The starting design, a 90-residue minibinder, lay with its first helix across the symmetrical bis(5'-nucleosyl)-tetraphosphatase of Campylobacterota. Every structure here was predicted, and every effect computed from the modelled interface rather than measured.

Target, possibly one domain of the enzyme: MAVWAIGDIQGCYNSLKALLEKISFDVTQDKLWIAGDLVNRGEGSLETLEYLYSIKENVDIVLGNHDITLIAAYYGIKKSNPTIDSILESSEAKKLIDWLRGQKLLHVDYQLGYCMAHAGISPEFDLGMAMRYAKRVEEKLQSDHVSVWLEQMLRQGSNRFNRKASLIDIDRYIVSAFTRMRFCYGDHRLDFDQKGPPTDELREQELKPWFECDYRKDIHLRIIMGHWSALGFYEDEHVLALDTGCVWGGKLTAARIDSEDVEIVSVECSKADKDEEEQPTSV

Starting binder: MSSKRISRIRKRLKRMVKALLQLLLFRLSEFSEDSEEARKLIEIARNILEKIEDMDEEEAKELMKKAQKVADKLDELFDDEDDDDDDDDD

This is the structural model for those sequences.
């Protein structure tokens, strides 16, 4: 019985199937953790969702920013695009969207000593705060008022945590931290503009990976993350970063997290069809 | 090697028990109705942490079982459907 965590799929269905074959994934015994961003840009976003739904009893998923955009597009709040149109036009759309709305922002497994969040956990949060705020957003996504909430939540919010802010501003911070964070400033601001790799020059300017910030609260569990393709595969005692840029022609990466050794397995990916926001992986 | 294996088991158990202890302390500050049970679970978690550094493989199995019991009781204590107050207060 294996537990495998994998990075951003982003609709790279053929690469997902190749990876599962390479790790000999067994739906009768094994579990799959997915660090979010199941859809968008790749050749097979609908096929990816259909497949994962068909094995949903074996899968633990956290939502990424593209997954939330898909949900918002279904409710008419965000524009669709060609890579997700097949999902929205499917006779299965409601079922797949309702399933996505049921997914987590934070997944925790104490016995493994891991948790998973798409971009990571805000350095402002200890584990209790992270779980409480994740649950708050998860409940909003599942509510009968999700469309009204999404319209308000997706507006521009603060990049600073303020527990005295309005509830919708707190929700904006929670979602932006769990799904879009990379760097943080020394003065407790999240950054949403810098998308490149960490450098010593940026660190000297007090712009550090969120997991390196001096004010970061230790949550004791190791955090599995995706989202940050320019970081690539990265591991230390605090984090396990698995976004290796599959949709950009990099790799789709799996990590075995149930064993004494963390085994890493990857498959090579083909670059997705170009869109206006296409970003190539580093060579 | 048994020393590499015990070292990895020690690391995983530390992560688990420290996370559970942090959660218990967090919930104790917010949840007076269950404070006595939470205090008992905190003492169990602290006891496990004291034993981790010198445990052998048999002790590791016993400590893992105790830690899992703490996790199960923490989930029961804080994850009941009677937790509707969070929704109603919003």
């Amino acid at each position: 019985m294996a537990v495998w965590a994998i990075g951003d799929i982003q609709g790279c269905y053929n690469s997902l199937k190749a990876l599962l074959e390479k790790i000999s994934f067994d739906v009768t015994q094994d579990k799959l953790w997915i660090a979010g961003d199941l859809v968008n840009r790749g050749e097979g976003s609908l096929e990816t969702l259909e497949y994962l739904y068909s094995i949903k009893e074996n899968v633990d998923i956290v939502l990424g920013n593209h997954d939330i955009t898909l949900i918002a597009a279904y409710y008419g709040i965000k524009k669709s695009n060609p890579t997700i149109d097949s999902i929205l036009e499917s006779s299965e759309a409601k079922k797949l969207i309702d399933w996505l709305r049921g997914q987590k922002l934070l997944h925790v497994d104490y016995q493994l000593g891991y948790c998973m969040a798409h971009a990571g956990i805000s350095p402002e949060f200890d584990l209790g705060m992270a779980m409480r705020y994740a649950k708050r957003v998860e409940e909003k996504l599942q509510s009968d008022h999700v469309s009204v909430w999404l319209e308000q939540m997706l507006r521009q919010g603060s990049n600073r945590f303020n527990r005295k802010a309005s509830l919708i501003d707190i929700d904006r911070y929670i979602v932006s931290a769990f799904t879009r964070m990379r760097f943080c400033y020394g003065d407790h601001r999240l950054d949403f503009d810098q998308k490149g790799p960490p450098t010593d020059e940026l660190r000297e300017q007090e712009l550090k990976p969120w997991f390196e910030c001096d004010y970061r609260k230790d949550i004791h569990l190791r955090i599995i993350m995706g989202h940050w393709s320019a970081l690539g595969f990265y591991e230390d005692e605090h984090v396990l970063a698995l976004d290796t840029g599959c949709v950009w022609g990099g790799k789709l990466t799996a990590a075995r997290i149930d064993s004494e050794d963390v085994e890493i397995v990857s498959v090579e990916c083909s670059k997705a069809d170009k869109d206006e926001e296409e970003q190539p992986t580093s060579v | 090697m048994s020393s590499k294996r015990i070292s990895r088991i020690r690391k995983r158990l530390k992560r688990m028990v420290k996370a559970l202890l942090q959660l218990l302390l967090f919930r104790l500050s917010e949840f007076s109705e269950d404070s006595e049970e939470a205090r008992k679970l905190i003492e169990i978690a602290r006891n496990i942490l004291e034993k981790i550094e010198d445990m052998d493989e048999e002790e590791a199995k016993e400590l893992m079982k105790k830690a899992q019991k703490v996790a199960d009781k923490l989930d029961e204590l804080f994850d009941d459907e009677d937790d509707d107050d969070d929704d109603d207060d919003d």

In the middle of that helix, binder residues M16, A19, L20 and L23 covered a hydrophobic patch formed by target Y110, L127, M131 and L221. Salt bridges flanked it, joining binder R5 and R8 to target E260 and D261, and binder E30 to target R132. From the third helix, A71 met target Y110. Each mutant was compared with the parent, the best design up to that point.

The first mutant, R12D, replaced an arginine that hydrogen-bonded to the backbone of target Q111 and rested against L112. Predicted binding was far weaker. No reliable pose emerged, perhaps because aspartate is short and cannot donate that hydrogen bond.

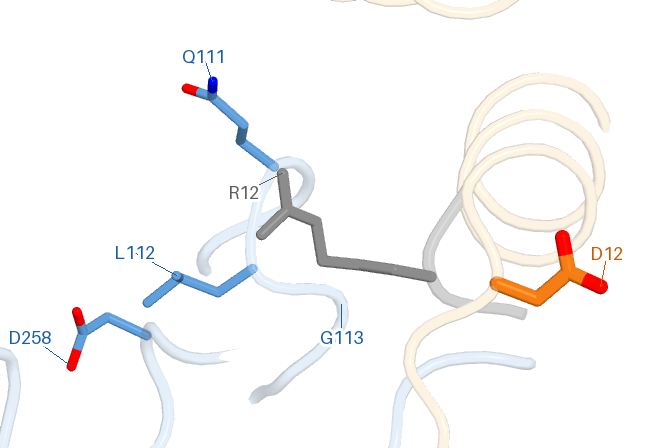
R12D laid onto the parent's pose near target Q111, L112 and G113, with the old side chain gray, the new one orange and target residues blue. Each close-up shows one of several predicted models, with close polar atoms joined by dashes; only those that persist from model to model count as bonds in the text.

L23A shortened a leucine that lay against target Y110, L127 and M131. The mutant ranked far worse and could not be placed with confidence. A methyl group was probably too small to cover this part of the patch.

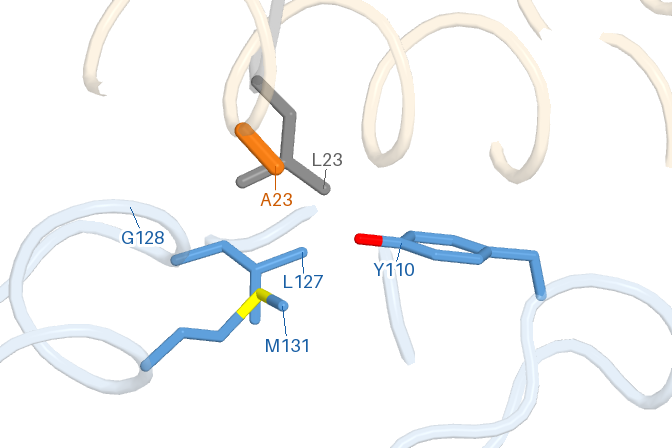
L23A beside target Y110, L127 and M131.

In the third helix, M64F changed a methionine with no steady target contact. The substitution was predicted to improve binding and was kept. F64 only grazed target Q111, while binder R8 and I9 gained packing against target D261 and E260, respectively, so the benefit may have been indirect.

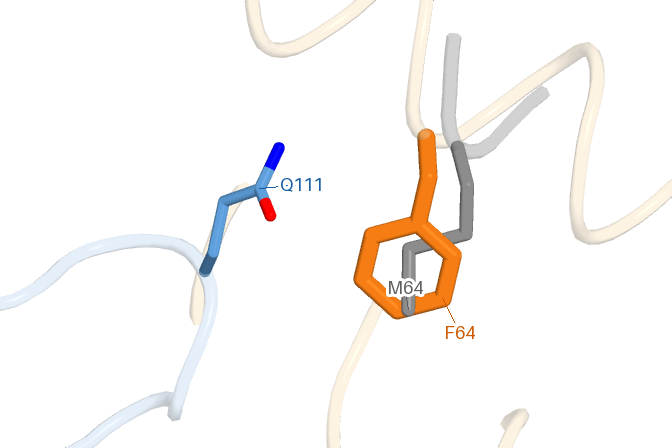
M64F near target Q111.

R8Y/L23V/F26H/D84L came next. Binder R8 had engaged target E260 and D261, L23 had touched target Y110 and M131, and F26 had covered target G128 and M129; D84, in the tail, had no steady partner. This mutant ranked better and became the parent. Y8 packed against target S259 and E260 and hydrogen-bonded to the S259 backbone. V23 met target L127, H26 kept the old ring's contacts, and L84 remained free. The tyrosine was a plausible contributor, though this mutant alone could not apportion the gain.

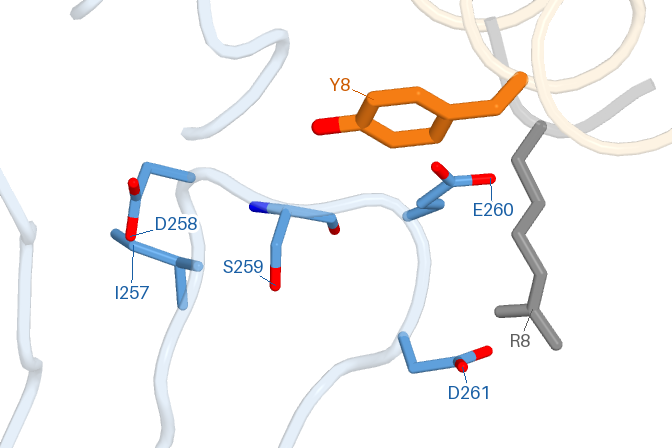
R8Y beside target S259, E260 and D261.

V23A/F31L/A71G/D79T altered the valine on target L127 and three residues that brushed target R132, Y110 and K135, respectively. The combination was predicted to be severely damaging, and gave no dependable pose. Alanine at position 23 was the likeliest cause, given its earlier effect, although glycine might also have loosened the third helix.

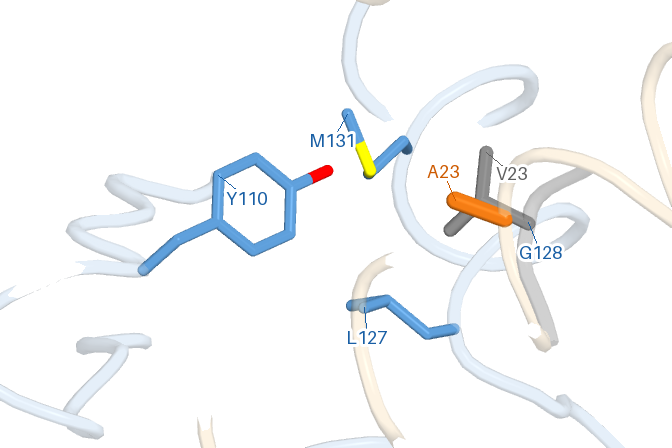
V23A near target Y110, L127 and M131.

M16Q exchanged the methionine lying on target Y110 and Q111 for an amide of similar length. Predicted binding became much weaker, with the pose left uncertain. The site appeared to need a nonpolar surface, since burying an amide without hydrogen-bond partners is costly.

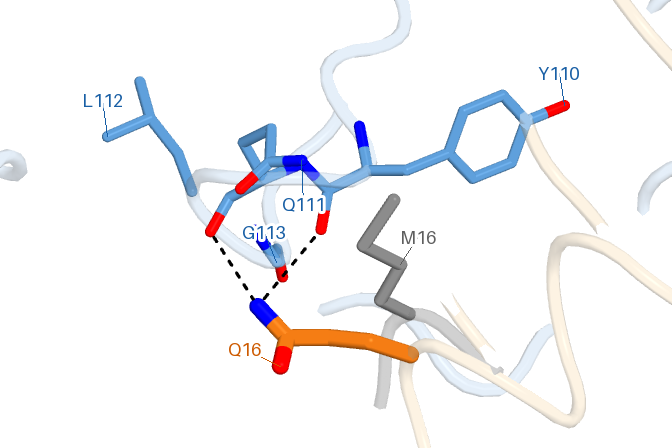
M16Q beside target Y110 and Q111.

R5E/Y8N/D79S/D85E replaced the tyrosine on target S259 and E260, along with residues 5, 79 and 85, which lightly touched target E260, K135 and L167, respectively. The mutant ranked worse. N8 still met target E260 but lost S259, S79 stayed near target K135, and neither new glutamate held a contact. Loss of the ring may have combined with repulsion between E5 and the target's acidic loop.

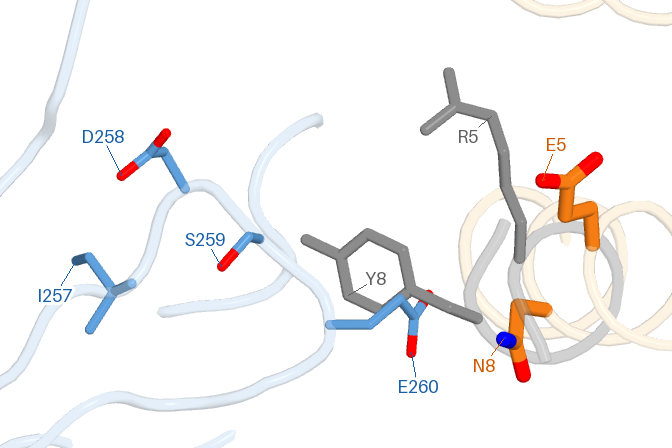
Y8N and R5E near target D258, S259 and E260.

K18Q/E30Q neutralized a lysine resting on target H220 and a glutamate paired with target R163. The pair was predicted to be tolerated, without gain, and the parent stayed. Q18 retained the histidine contact, while Q30 hydrogen-bonded to target R132, possibly making up for the lost salt bridge.

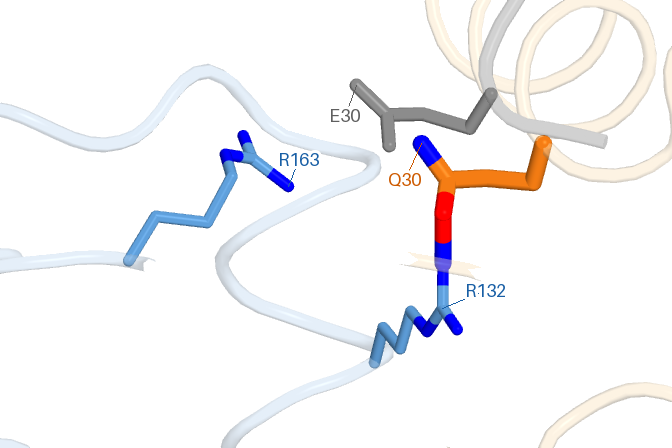
E30Q with target R132 and R163.

Y8K changed only the tyrosine that lay along the target's S259–E260 loop and bonded to its backbone. This was predicted to impair binding. K8 touched target E260 alone, and binder R15 lost contact with target R222. Even beside an acidic loop, positive charge seemed worth less than the tyrosine's packing and hydrogen bond.

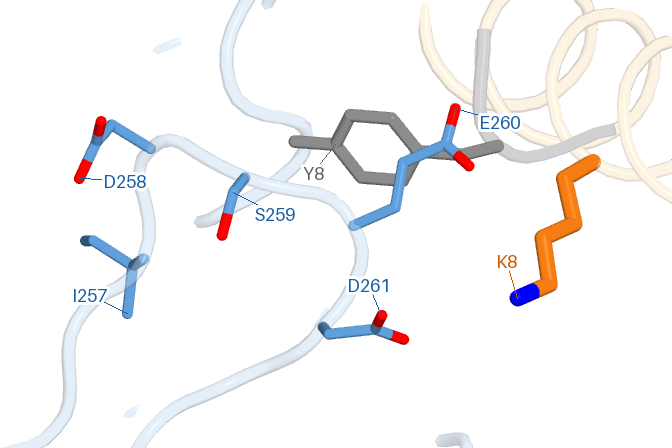
Y8K beside target S259, E260 and D261.

In the tail, D86T removed an aspartate that formed a salt bridge with target R136. The mutant ranked about level with the parent and was not kept. T86 lay against target L167 instead, suggesting that the ion pair was dispensable.

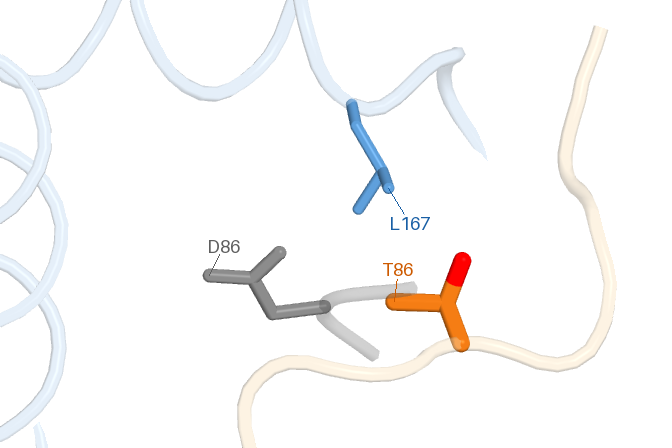
D86T near target L167, with the parent laid onto the mutant's pose.

K4E/R5K/A19L/Q68V involved two basic residues at the fringe of target E260, an alanine against target Y110 and L221, and a third-helix glutamine hydrogen-bonded to target Q111. Predicted binding was far weaker, and the binder shifted. L19 met target Y110, L127 and H220 but not L221, and V68 leaned on target Y110 and Q111 without the hydrogen bond. E4 and K5 held no contacts, and Y8 lost target S259. Leucine may have been too bulky for the alanine's niche, though its effect was not isolated.

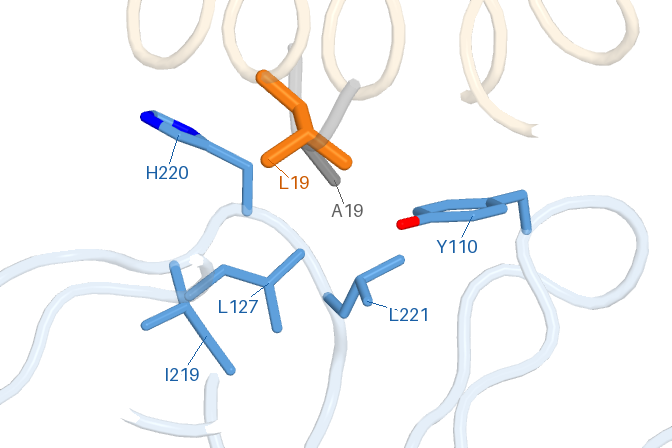
A19L among target Y110, L127, H220 and L221.

Y8H/R15P/Q22L/E30D ran along the first helix. Besides the tyrosine on target S259 and the glutamate paired with target R163, it replaced R15, which lay on target G113 and R222, and Q22, which hydrogen-bonded to the target backbone at L127 and D218. It ranked far worse, yielding no trustworthy pose. Proline may have disrupted the binding helix, and lost polar contacts could have added to the cost.

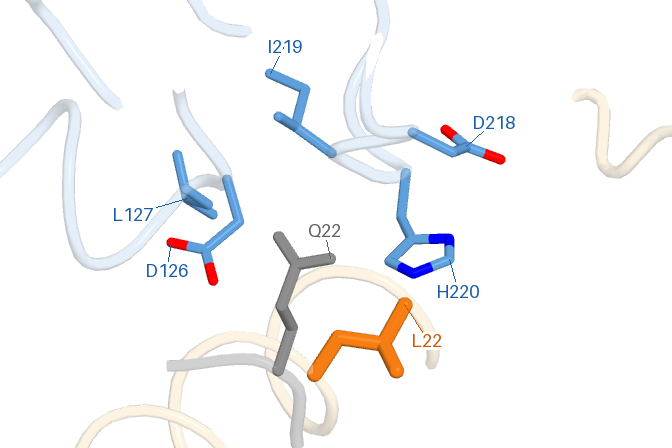
Q22L laid onto the parent's pose near target L127, D218 and H220.

R15I/F78L replaced the arginine that sat on target G113 and close to the like charge of target R222, together with a third-helix phenylalanine lacking a steady contact. Predicted binding was essentially unchanged, so the parent remained. I15 met target G113 and L221, and L78 made a backbone hydrogen bond with target K135. Position 15 apparently did not require arginine, and removing the like-charge pairing brought no evident benefit in this combination.

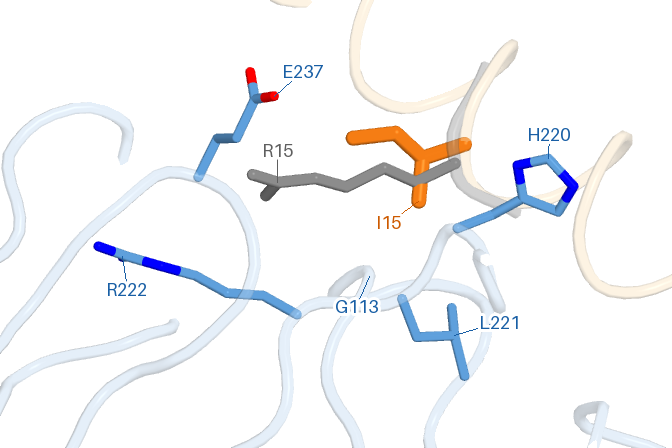
R15I near target G113, L221 and R222.

Q22H changed the glutamine that bonded to the target backbone at L127 and D218 and rested against target D126 and H220. The substitution was predicted to be damaging. H22 kept only the contact with target H220, perhaps because a rigid ring fitted poorly where the flexible amide had reached.

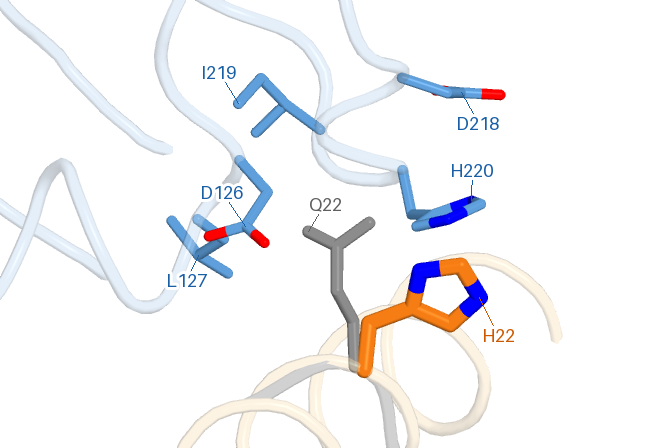
Q22H beside target D126, L127, D218 and H220.

K18R/Q22S altered the same glutamine along with the lysine on target H220, one helical turn away. Predicted binding was stronger, and this mutant became the parent. R18 stayed against target H220, while S22 only skimmed it and made neither backbone bond. These contacts did not explain the gain. The glutamine's bonds were evidently dispensable, so histidine, and possibly leucine, may have suffered from poor fit instead. Serine might have eased crowding, or arginine might have covered the target's ring better.

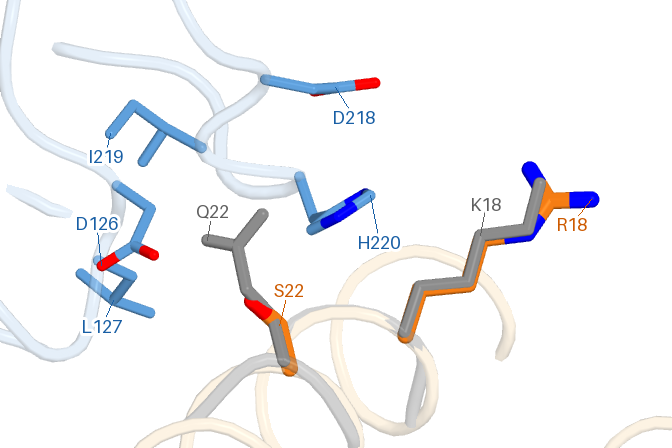
Q22S and K18R near target L127, D218 and H220.

Y8R/R12K replaced the tyrosine on target S259 and E260 and the arginine bonded to the backbone of target Q111. The mutant ranked worse. R8 touched only target E260, and K12 lay against target L112. Both backbone hydrogen bonds were gone, as was the contact between binder R15 and target R222, and either substitution could have been responsible.

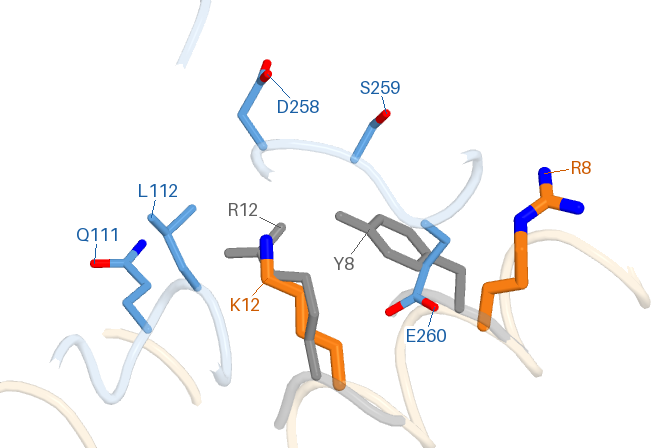
Y8R and R12K near target Q111, L112, S259 and E260.

The best design was therefore the K18R/Q22S mutant, which carried R8Y/K18R/Q22S/L23V/F26H/M64F/D84L relative to the start. It ranked far better than the starting design, and its interface was predicted with confidence.

Final binder: MSSKRISYIRKRLKRMVRALLSVLLHRLSEFSEDSEEARKLIEIARNILEKIEDMDEEEAKELFKKAQKVADKLDELFDDEDDLDDDDDD

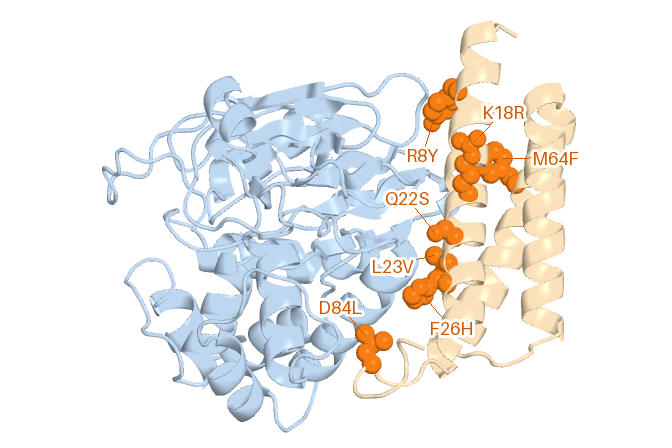
The whole final complex, with the target pale blue, the binder pale orange and the side chains that differ from the start shown as orange spheres.

The predictions favored a helix with a closely fitted nonpolar face, made of binder M16, A19, L20 and V23, over target Y110, L127 and L221. Position 16 preferred methionine to a polar amide, position 23 needed the bulk of valine or leucine, and position 19 probably had to stay small. Toward one end, the favored residues reached the target's backbone: arginine at 12 for target Q111, and tyrosine at 8 for target S259, in preference to a simple positive charge. Beside target H220, arginine at 18 with serine at 22 ranked best, and phenylalanine at 64 helped despite little direct contact.

Binder positions 15, 30 and 86 were more permissive, each giving up its charge in a mutant that ranked level with the parent. The clearest things to avoid were aspartate at 12, glutamine at 16 and alanine at 23, followed by lysine at 8 and histidine at 22. On the less direct evidence of combined substitutions, the predictions also disfavored a large side chain at 19 and proline within the binding helix.